Researcher: Which surface of the target, a ParE-like toxin domain protein from Methanomicrobia, does this nanobody cover?

The target is: MIFSRTTMFELKFHPAVKKDLKKIGKSVAREIKDKHFRNIKENPSTSENLSHMFKGLKSYHFKSGTVEYRIIHEIYECENIVIVLLIGKRENLYSKLKRRID

The starting nanobody is: QVQLQESGGGLVQPGGSLRLSCAASGFAVYRYTMSWVRQAPGEGREWVSSIFRWIDDTWYADSVKGRFTIARDNVKNTLYLLMDSLKSDDTAVYYCARTKRPRSLEGDSWGQGTQVTVSS

Here is the predicted structure of the unmutated complex.
Amino acid sequence: MIFSRTTMFELKFHPAVKKDLKKIGKSVAREIKDKHFRNIKENPSTSENLSHMFKGLKSYHFKSGTVEYRIIHEIYECENIVIVLLIGKRENLYSKLKRRID
Amino acid sequence: QVQLQESGGGLVQPGGSLRLSCAASGFAVYRYTMSWVRQAPGEGREWVSSIFRWIDDTWYADSVKGRFTIARDNVKNTLYLLMDSLKSDDTAVYYCARTKRPRSLEGDSWGQGTQVTVSS
Repeated sequence: MIFSRTTMFELKFHPAVKKDLKKIGKSVAREIKDKHFRNIKENPSTSENLSHMFKGLKSYHFKSGTVEYRIIHEIYECENIVIVLLIGKRENLYSKLKRRID
Repeated sequence: QVQLQESGGGLVQPGGSLRLSCAASGFAVYRYTMSWVRQAPGEGREWVSSIFRWIDDTWYADSVKGRFTIARDNVKNTLYLLMDSLKSDDTAVYYCARTKRPRSLEGDSWGQGTQVTVSS
């Protein structure tokens, strides 16, 4: 599937995401900045929908080595903005997310 | 129960300044996109400014850009609109609202409004 680069979104970050990136380490943080943020900017709607108390949020999935990571975000289509709310490993993700947005 | 209460309106001369306040209760302003909307006599509502939930990104109508500043105080749970260089065209009732998106007139909670009158 080919996506147009003229439709890229602007990323914005919840204040706590800086610490999220620090915790996951420099190598994975660079991979996120160089690849995964770009993928989200180009087509954020392909990320998985969350449900229940997180309805309206998206989860971008990727693997680095054997570790599964998630980037939780919220799309503002009319404003051409995606707010990144949380970055972390798959484990305990939803309890962290609940604390972050509750 | 969600409540919004505006204050700080009044009569000012052109070129003057005002600071509007919007005290919120029943929810944390930080967790929601908050907006100022105004309505001049005999006119429909006009979106003025918004501040995004979580982040400090702000949006302004072209008619107020450079003159008005929206701000949020999470400790006092209060939204502000700092209005400088006021013009007669700014005369309106100003409402604070909890909106789903910036630039939207679709609010799920509204205050009662505060009158701003700029007389020449």

Modeller: It covers a patch of strands and adjoining helix and loop residues, where hydrophobic side chains lie among charged ones. Every structure and binding outcome here is a computational prediction, not a measurement. Numbering runs sequentially along each chain, without an antibody scheme.

Researcher: What does R53N/W59F, in CDR2, do to the starting design?

Modeller: It underperforms in silico. Binder Arg53's salt bridge to target Glu74 gives way to a hydrogen bond with target Tyr76, and Phe59 loses the tryptophan's contacts with target Glu79 and Ile81. Either loss could be responsible.

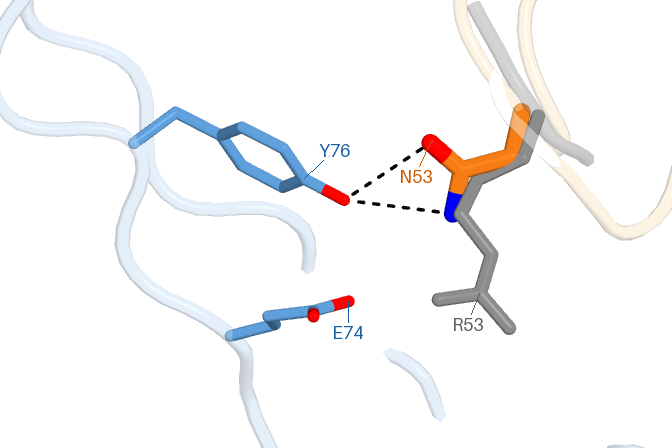
R53N beside target Glu74 and Tyr76, with the old side chain gray, the new one orange and target residues blue. In every panel, a dashed line is a polar contact in that particular model; only those that persist from model to model count as bonds in the text.

Researcher: And F52N, in the same loop?

Modeller: That is predicted to weaken binding. Binder Phe52 rests against target Tyr76, Glu79, Ile81 and Ile83, whereas asparagine reaches only Tyr76. Its new hydrogen bond there apparently cannot replace the ring's hydrophobic coverage.

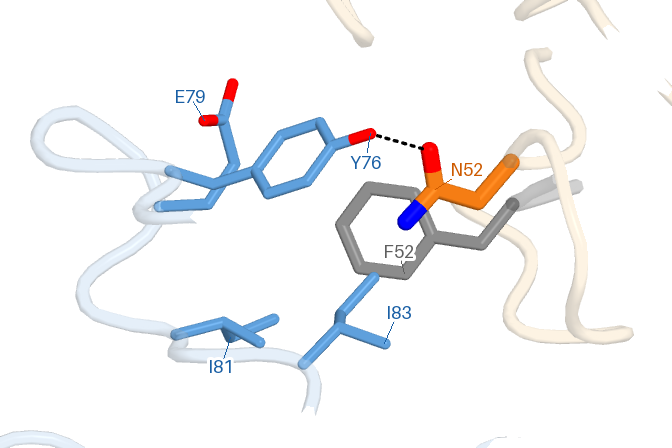
F52N with target Tyr76, Glu79, Ile81 and Ile83.

Researcher: How does P102V fare in CDR3?

Modeller: Predicted binding is about unchanged, so the start remains the current lead. Valine keeps proline's contact with target Glu79 but loses Tyr76, while binder Arg31 gains contact with target Ile101. Another compact nonpolar residue seems acceptable.

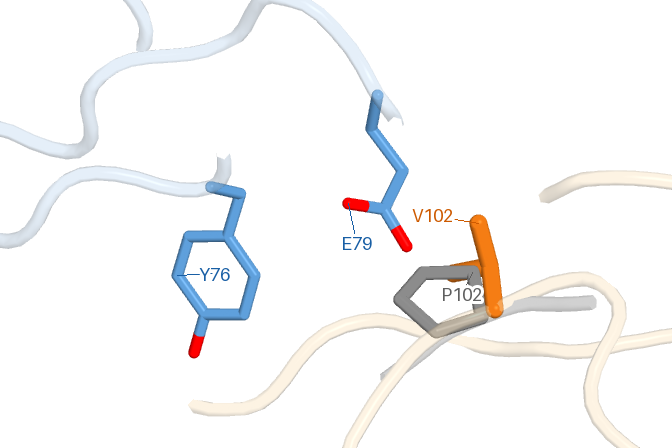
P102V with target Tyr76 and Glu79.

Researcher: What about T33V/W54F, across CDR1 and CDR2?

Modeller: The pair outperforms the start in silico and becomes the current lead. Binder Val33 settles against target Tyr76, which threonine only grazes. Binder Phe54 keeps tryptophan's contacts with target His14, Leu85 and Ile101, although binder Phe52 loses target Glu79. Replacing a hydroxyl with a methyl may suit the tyrosine ring, or the smaller aromatic may fit better; this trial cannot separate them.

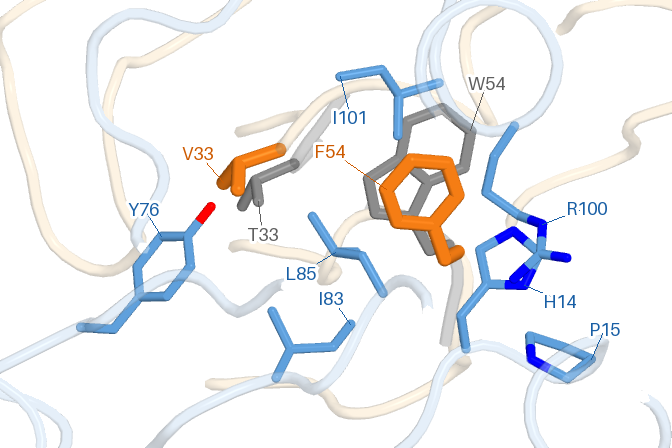
T33V/W54F with target His14, Pro15, Tyr76, Ile83, Leu85, Arg100 and Ile101.

Researcher: What does F52N do in this background?

Modeller: It is predicted to diminish binding sharply. Binder Phe52 covers target Tyr76, Ile81 and Ile83, but with asparagine the nanobody cannot be placed reliably, suggesting that the ring is an anchor.

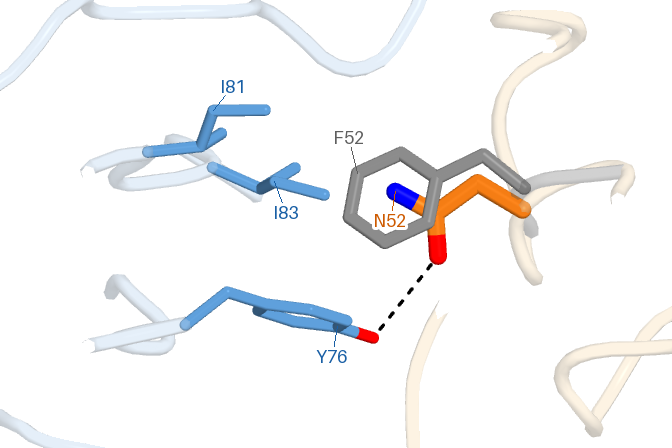
F52N with target Tyr76, Ile81 and Ile83.

Researcher: And R101K, in CDR3?

Modeller: It comes out level in silico and is not kept. Binder Arg101 leans on target Tyr76, while lysine finds no lasting partner. Binder Val33 also loses Tyr76, and binder Phe52 regains target Glu79, perhaps compensating.

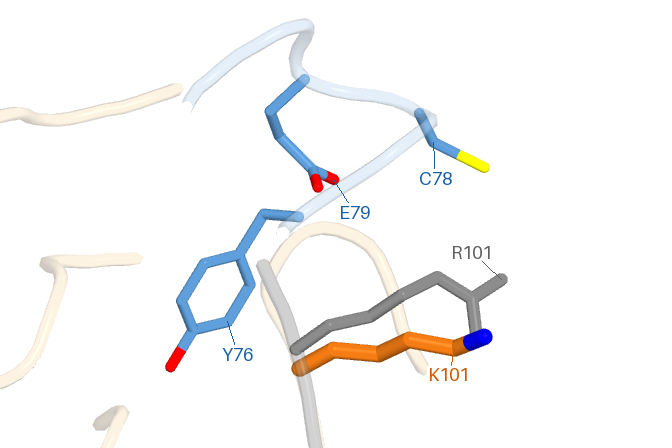
R101K with target Tyr76, Cys78 and Glu79.

Researcher: What happens with Y30S, in CDR1?

Modeller: Predicted binding holds about steady, and the current lead stays. Binder Tyr30 only brushes target His14 and serine makes no stable contact, so there seems little to lose. Elsewhere, binder Phe52 trades target Ile83 for Glu79, and binder Val33 loses target Tyr76.

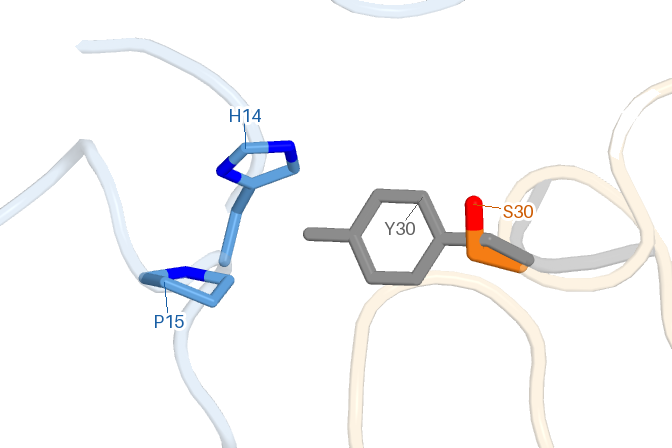
Y30S with target His14 and Pro15.

Researcher: How about P102K, in CDR3?

Modeller: This mutation is predicted to weaken binding. Lysine keeps target Glu79 but loses Tyr76, as does binder Arg101 lose Tyr76. Valine gives up that tyrosine without penalty, so lysine's length, charge or effect on its neighbour is the likelier cause.

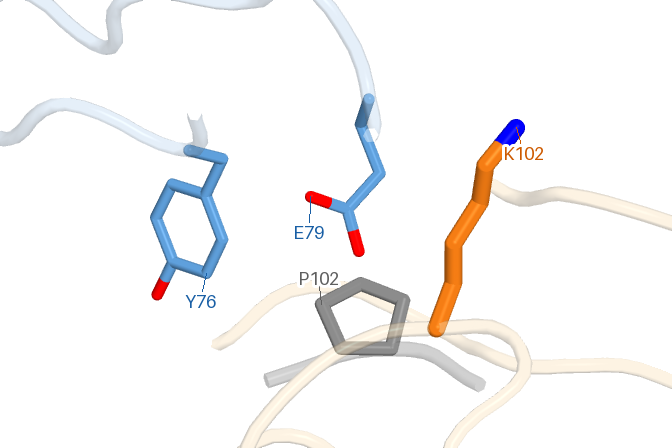
P102K with target Tyr76 and Glu79.

Researcher: And S104T, further along CDR3?

Modeller: It is predicted to boost binding and joins the current lead. Neither serine nor threonine touches the target consistently. Binder Arg31 loses its hydrogen bond to the target's Ile101 backbone, and binder Val33 and Trp59 lose target Tyr76 and Glu79, respectively. These contacts do not explain the gain.

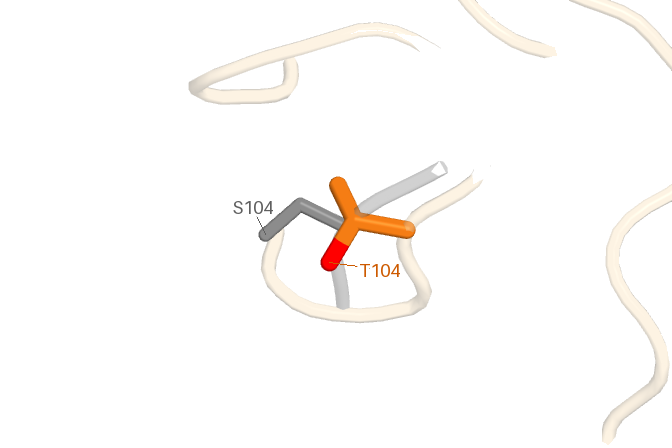
S104T, with no target residue close enough to be drawn.

Researcher: What does V33I/F54L do?

Modeller: It underperforms the current lead in silico. Binder Leu54 retains target Leu85 and Ile101 but loses His14 and Ile83. Binder Ile33 presses on target Tyr76 more than valine does, while binder Arg101 leaves it. Binder Tyr30 gains a hydrogen bond to His14, and binder Ile55 and Trp59 pick up target Ile83 and Glu79. Losing the aromatic ring may outweigh those gains, but neither mutation is isolated.

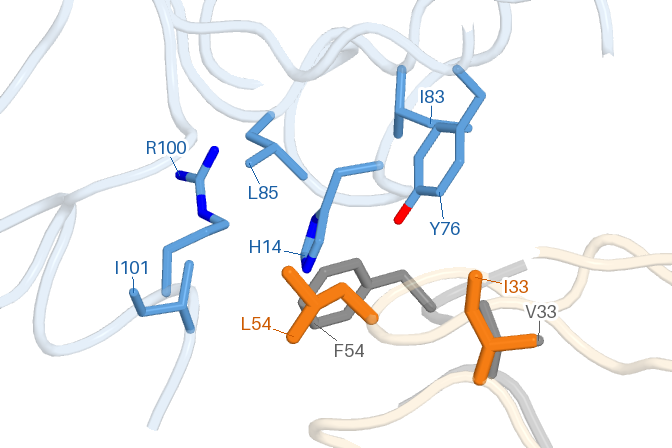
V33I/F54L with target His14, Tyr76, Ile83, Leu85, Arg100 and Ile101.

Researcher: What about R31S, in CDR1?

Modeller: It is predicted to strengthen binding and is carried forward. Serine keeps the hydrogen bond to the target's Asp102 backbone while shedding arginine's packing against target Ile101 and Asp102. Binder Trp59 regains target Glu79, while binder Arg101 stops packing against it and binder Phe54 loses target Ile83. A short side chain may make that hydrogen bond at less cost in lost flexibility.

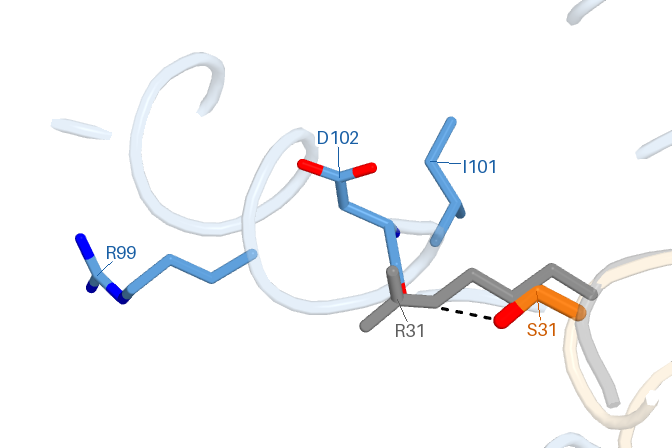
R31S with target Arg99, Ile101 and Asp102.

Researcher: And S31M/D57N, across CDR1 and CDR2?

Modeller: The pair underperforms by a wide margin in silico. Binder Met31 loses the backbone hydrogen bond and only skims target Ile101 and Asp102. Binder Asn57 still touches target Lys12 but, being neutral, loses the salt bridge. Binder Phe52, Phe54 and Ile55 also lose contacts, though Tyr30 and Val33 gain some. Either broken polar interaction could contribute.

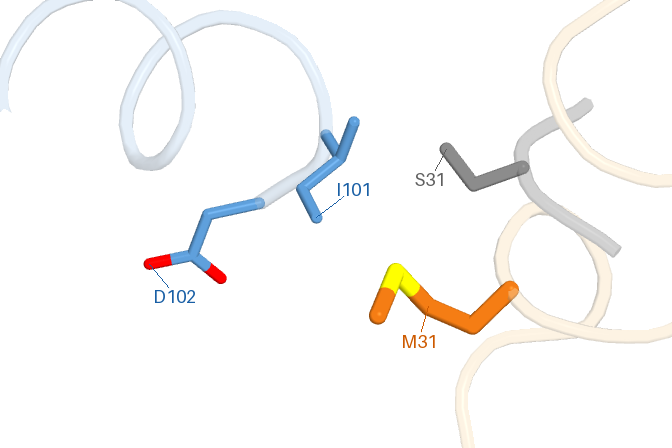
S31M with target Ile101 and Asp102.

Researcher: How does F52R fare?

Modeller: It is predicted to weaken binding greatly, and no dependable bound arrangement emerges. A charged side chain probably suits target Tyr76, Ile81 and Ile83 far less than the phenylalanine it replaces.

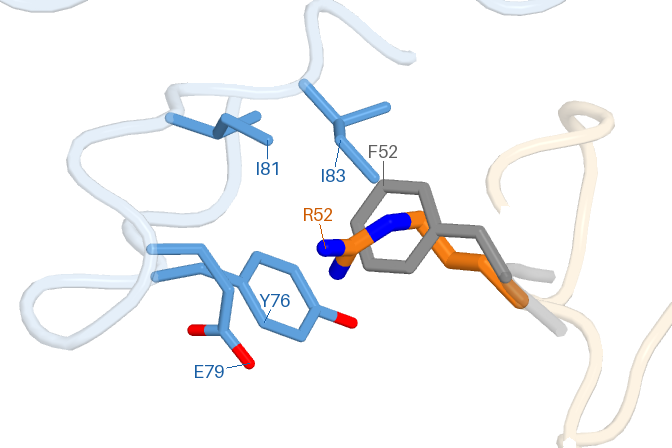
F52R with target Tyr76, Glu79, Ile81 and Ile83.

Researcher: What does P102K do to the current lead?

Modeller: Here it underperforms severely in silico. Lysine again loses target Tyr76 and touches Glu79 without a salt bridge. Extra contacts from binder Val33, Phe52 and Ile55 do not rescue it. A compact residue may hold this loop better, though the contacts do not explain the larger penalty.

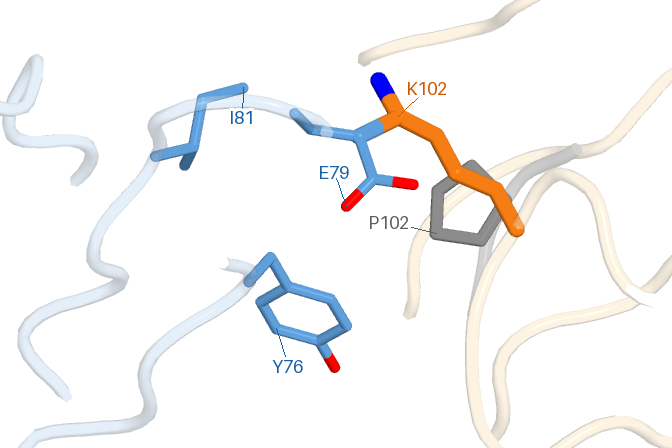
P102K with target Tyr76, Glu79 and Ile81.

Researcher: And F52H/R101Y, across CDR2 and CDR3?

Modeller: Together they are predicted to diminish binding greatly. Binder His52 keeps target Tyr76 and Ile83 but loses Ile81. Binder Tyr101 keeps Tyr76 but lacks the target Cys78 contact and Glu79 salt bridge that arginine makes in the current lead. The more polar ring at 52 and the lost charge at 101 are both plausible causes.

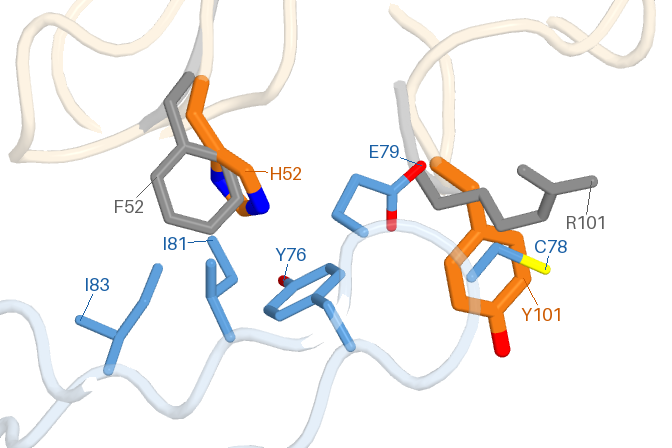
F52H/R101Y with target Tyr76, Cys78, Glu79, Ile81 and Ile83.

Researcher: What happens with Y30R?

Modeller: It underperforms in silico. Binder Tyr30 lightly touches target His14 and Pro15, whereas arginine grazes target Asp102. Binder Val33, Phe52 and Ile55 actually gain contacts, so the decline has no clear explanation at the interface.

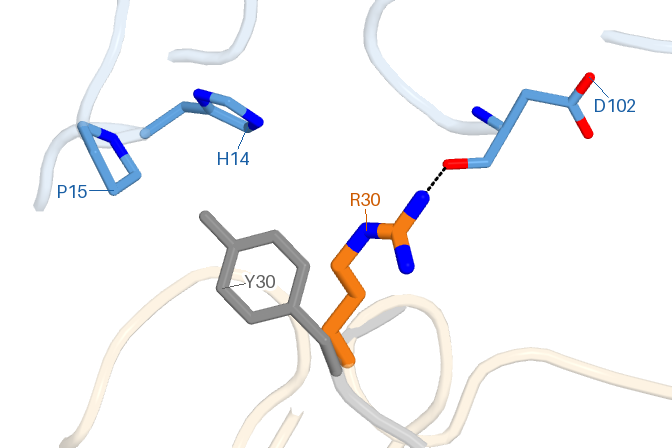
Y30R with target His14, Pro15 and Asp102.

Researcher: How about R101N?

Modeller: That mutation is predicted to diminish binding. Asparagine hardly reaches target Tyr76 and loses both Cys78 and the Glu79 salt bridge. Binder Trp59 loses target Ile81, although binder Val33, Phe52 and Ile55 gain contacts. Since lysine is tolerated in an earlier background, length and positive charge may be what matters.

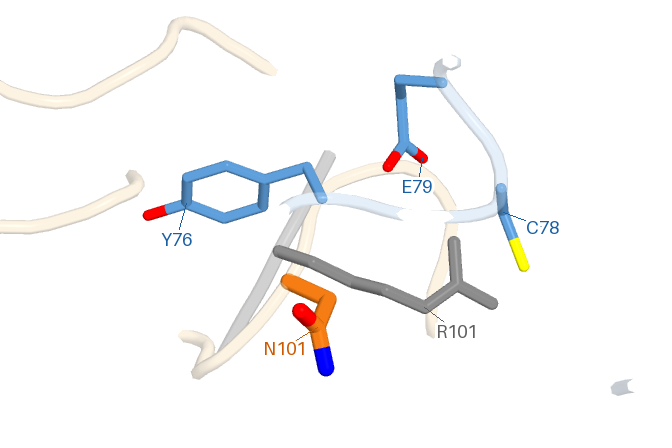
R101N with target Tyr76, Cys78 and Glu79.

Researcher: Which design is best overall?

Modeller: The one carrying R31S/T33V/W54F/S104T, which far outperforms the start in silico and has a confidently predicted interface.

Its sequence is: QVQLQESGGGLVQPGGSLRLSCAASGFAVYSYVMSWVRQAPGEGREWVSSIFRFIDDTWYADSVKGRFTIARDNVKNTLYLLMDSLKSDDTAVYYCARTKRPRTLEGDSWGQGTQVTVSS

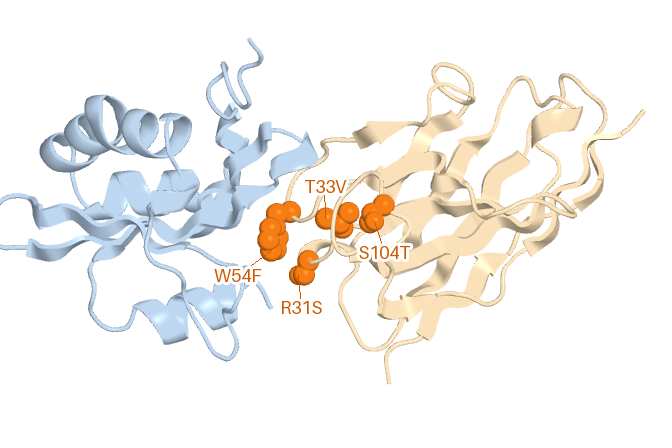
The whole final complex, with the target pale blue, the binder pale orange and side chains that differ from the start as orange spheres.

Researcher: What does this target want from a binder?

Modeller: The predictions favor an aromatic core in CDR2: Phe52 on target Tyr76, Ile81 and Ile83; Phe54 on target His14, Leu85 and Ile101; and Trp59 on target Glu79 and Ile81. Around it they favor complementary charges, pairing binder Arg53, Asp57 and Arg101 with target Glu74, Lys12 and Glu79, respectively, with binder Ile55 also against Lys12.

On the binder, they also favor a small hydrogen bond donor at 31 and a compact nonpolar residue at 102. Thr104 helps for unclear reasons, and Val33 is supported only together with Phe54. They argue against polar or charged replacements at 52, lysine at 102, asparagine at 101 and arginine at 30. Paired mutations suggest, less firmly, that one should avoid removing the charges at 53 and 57, the ring at 54 or the tryptophan at 59.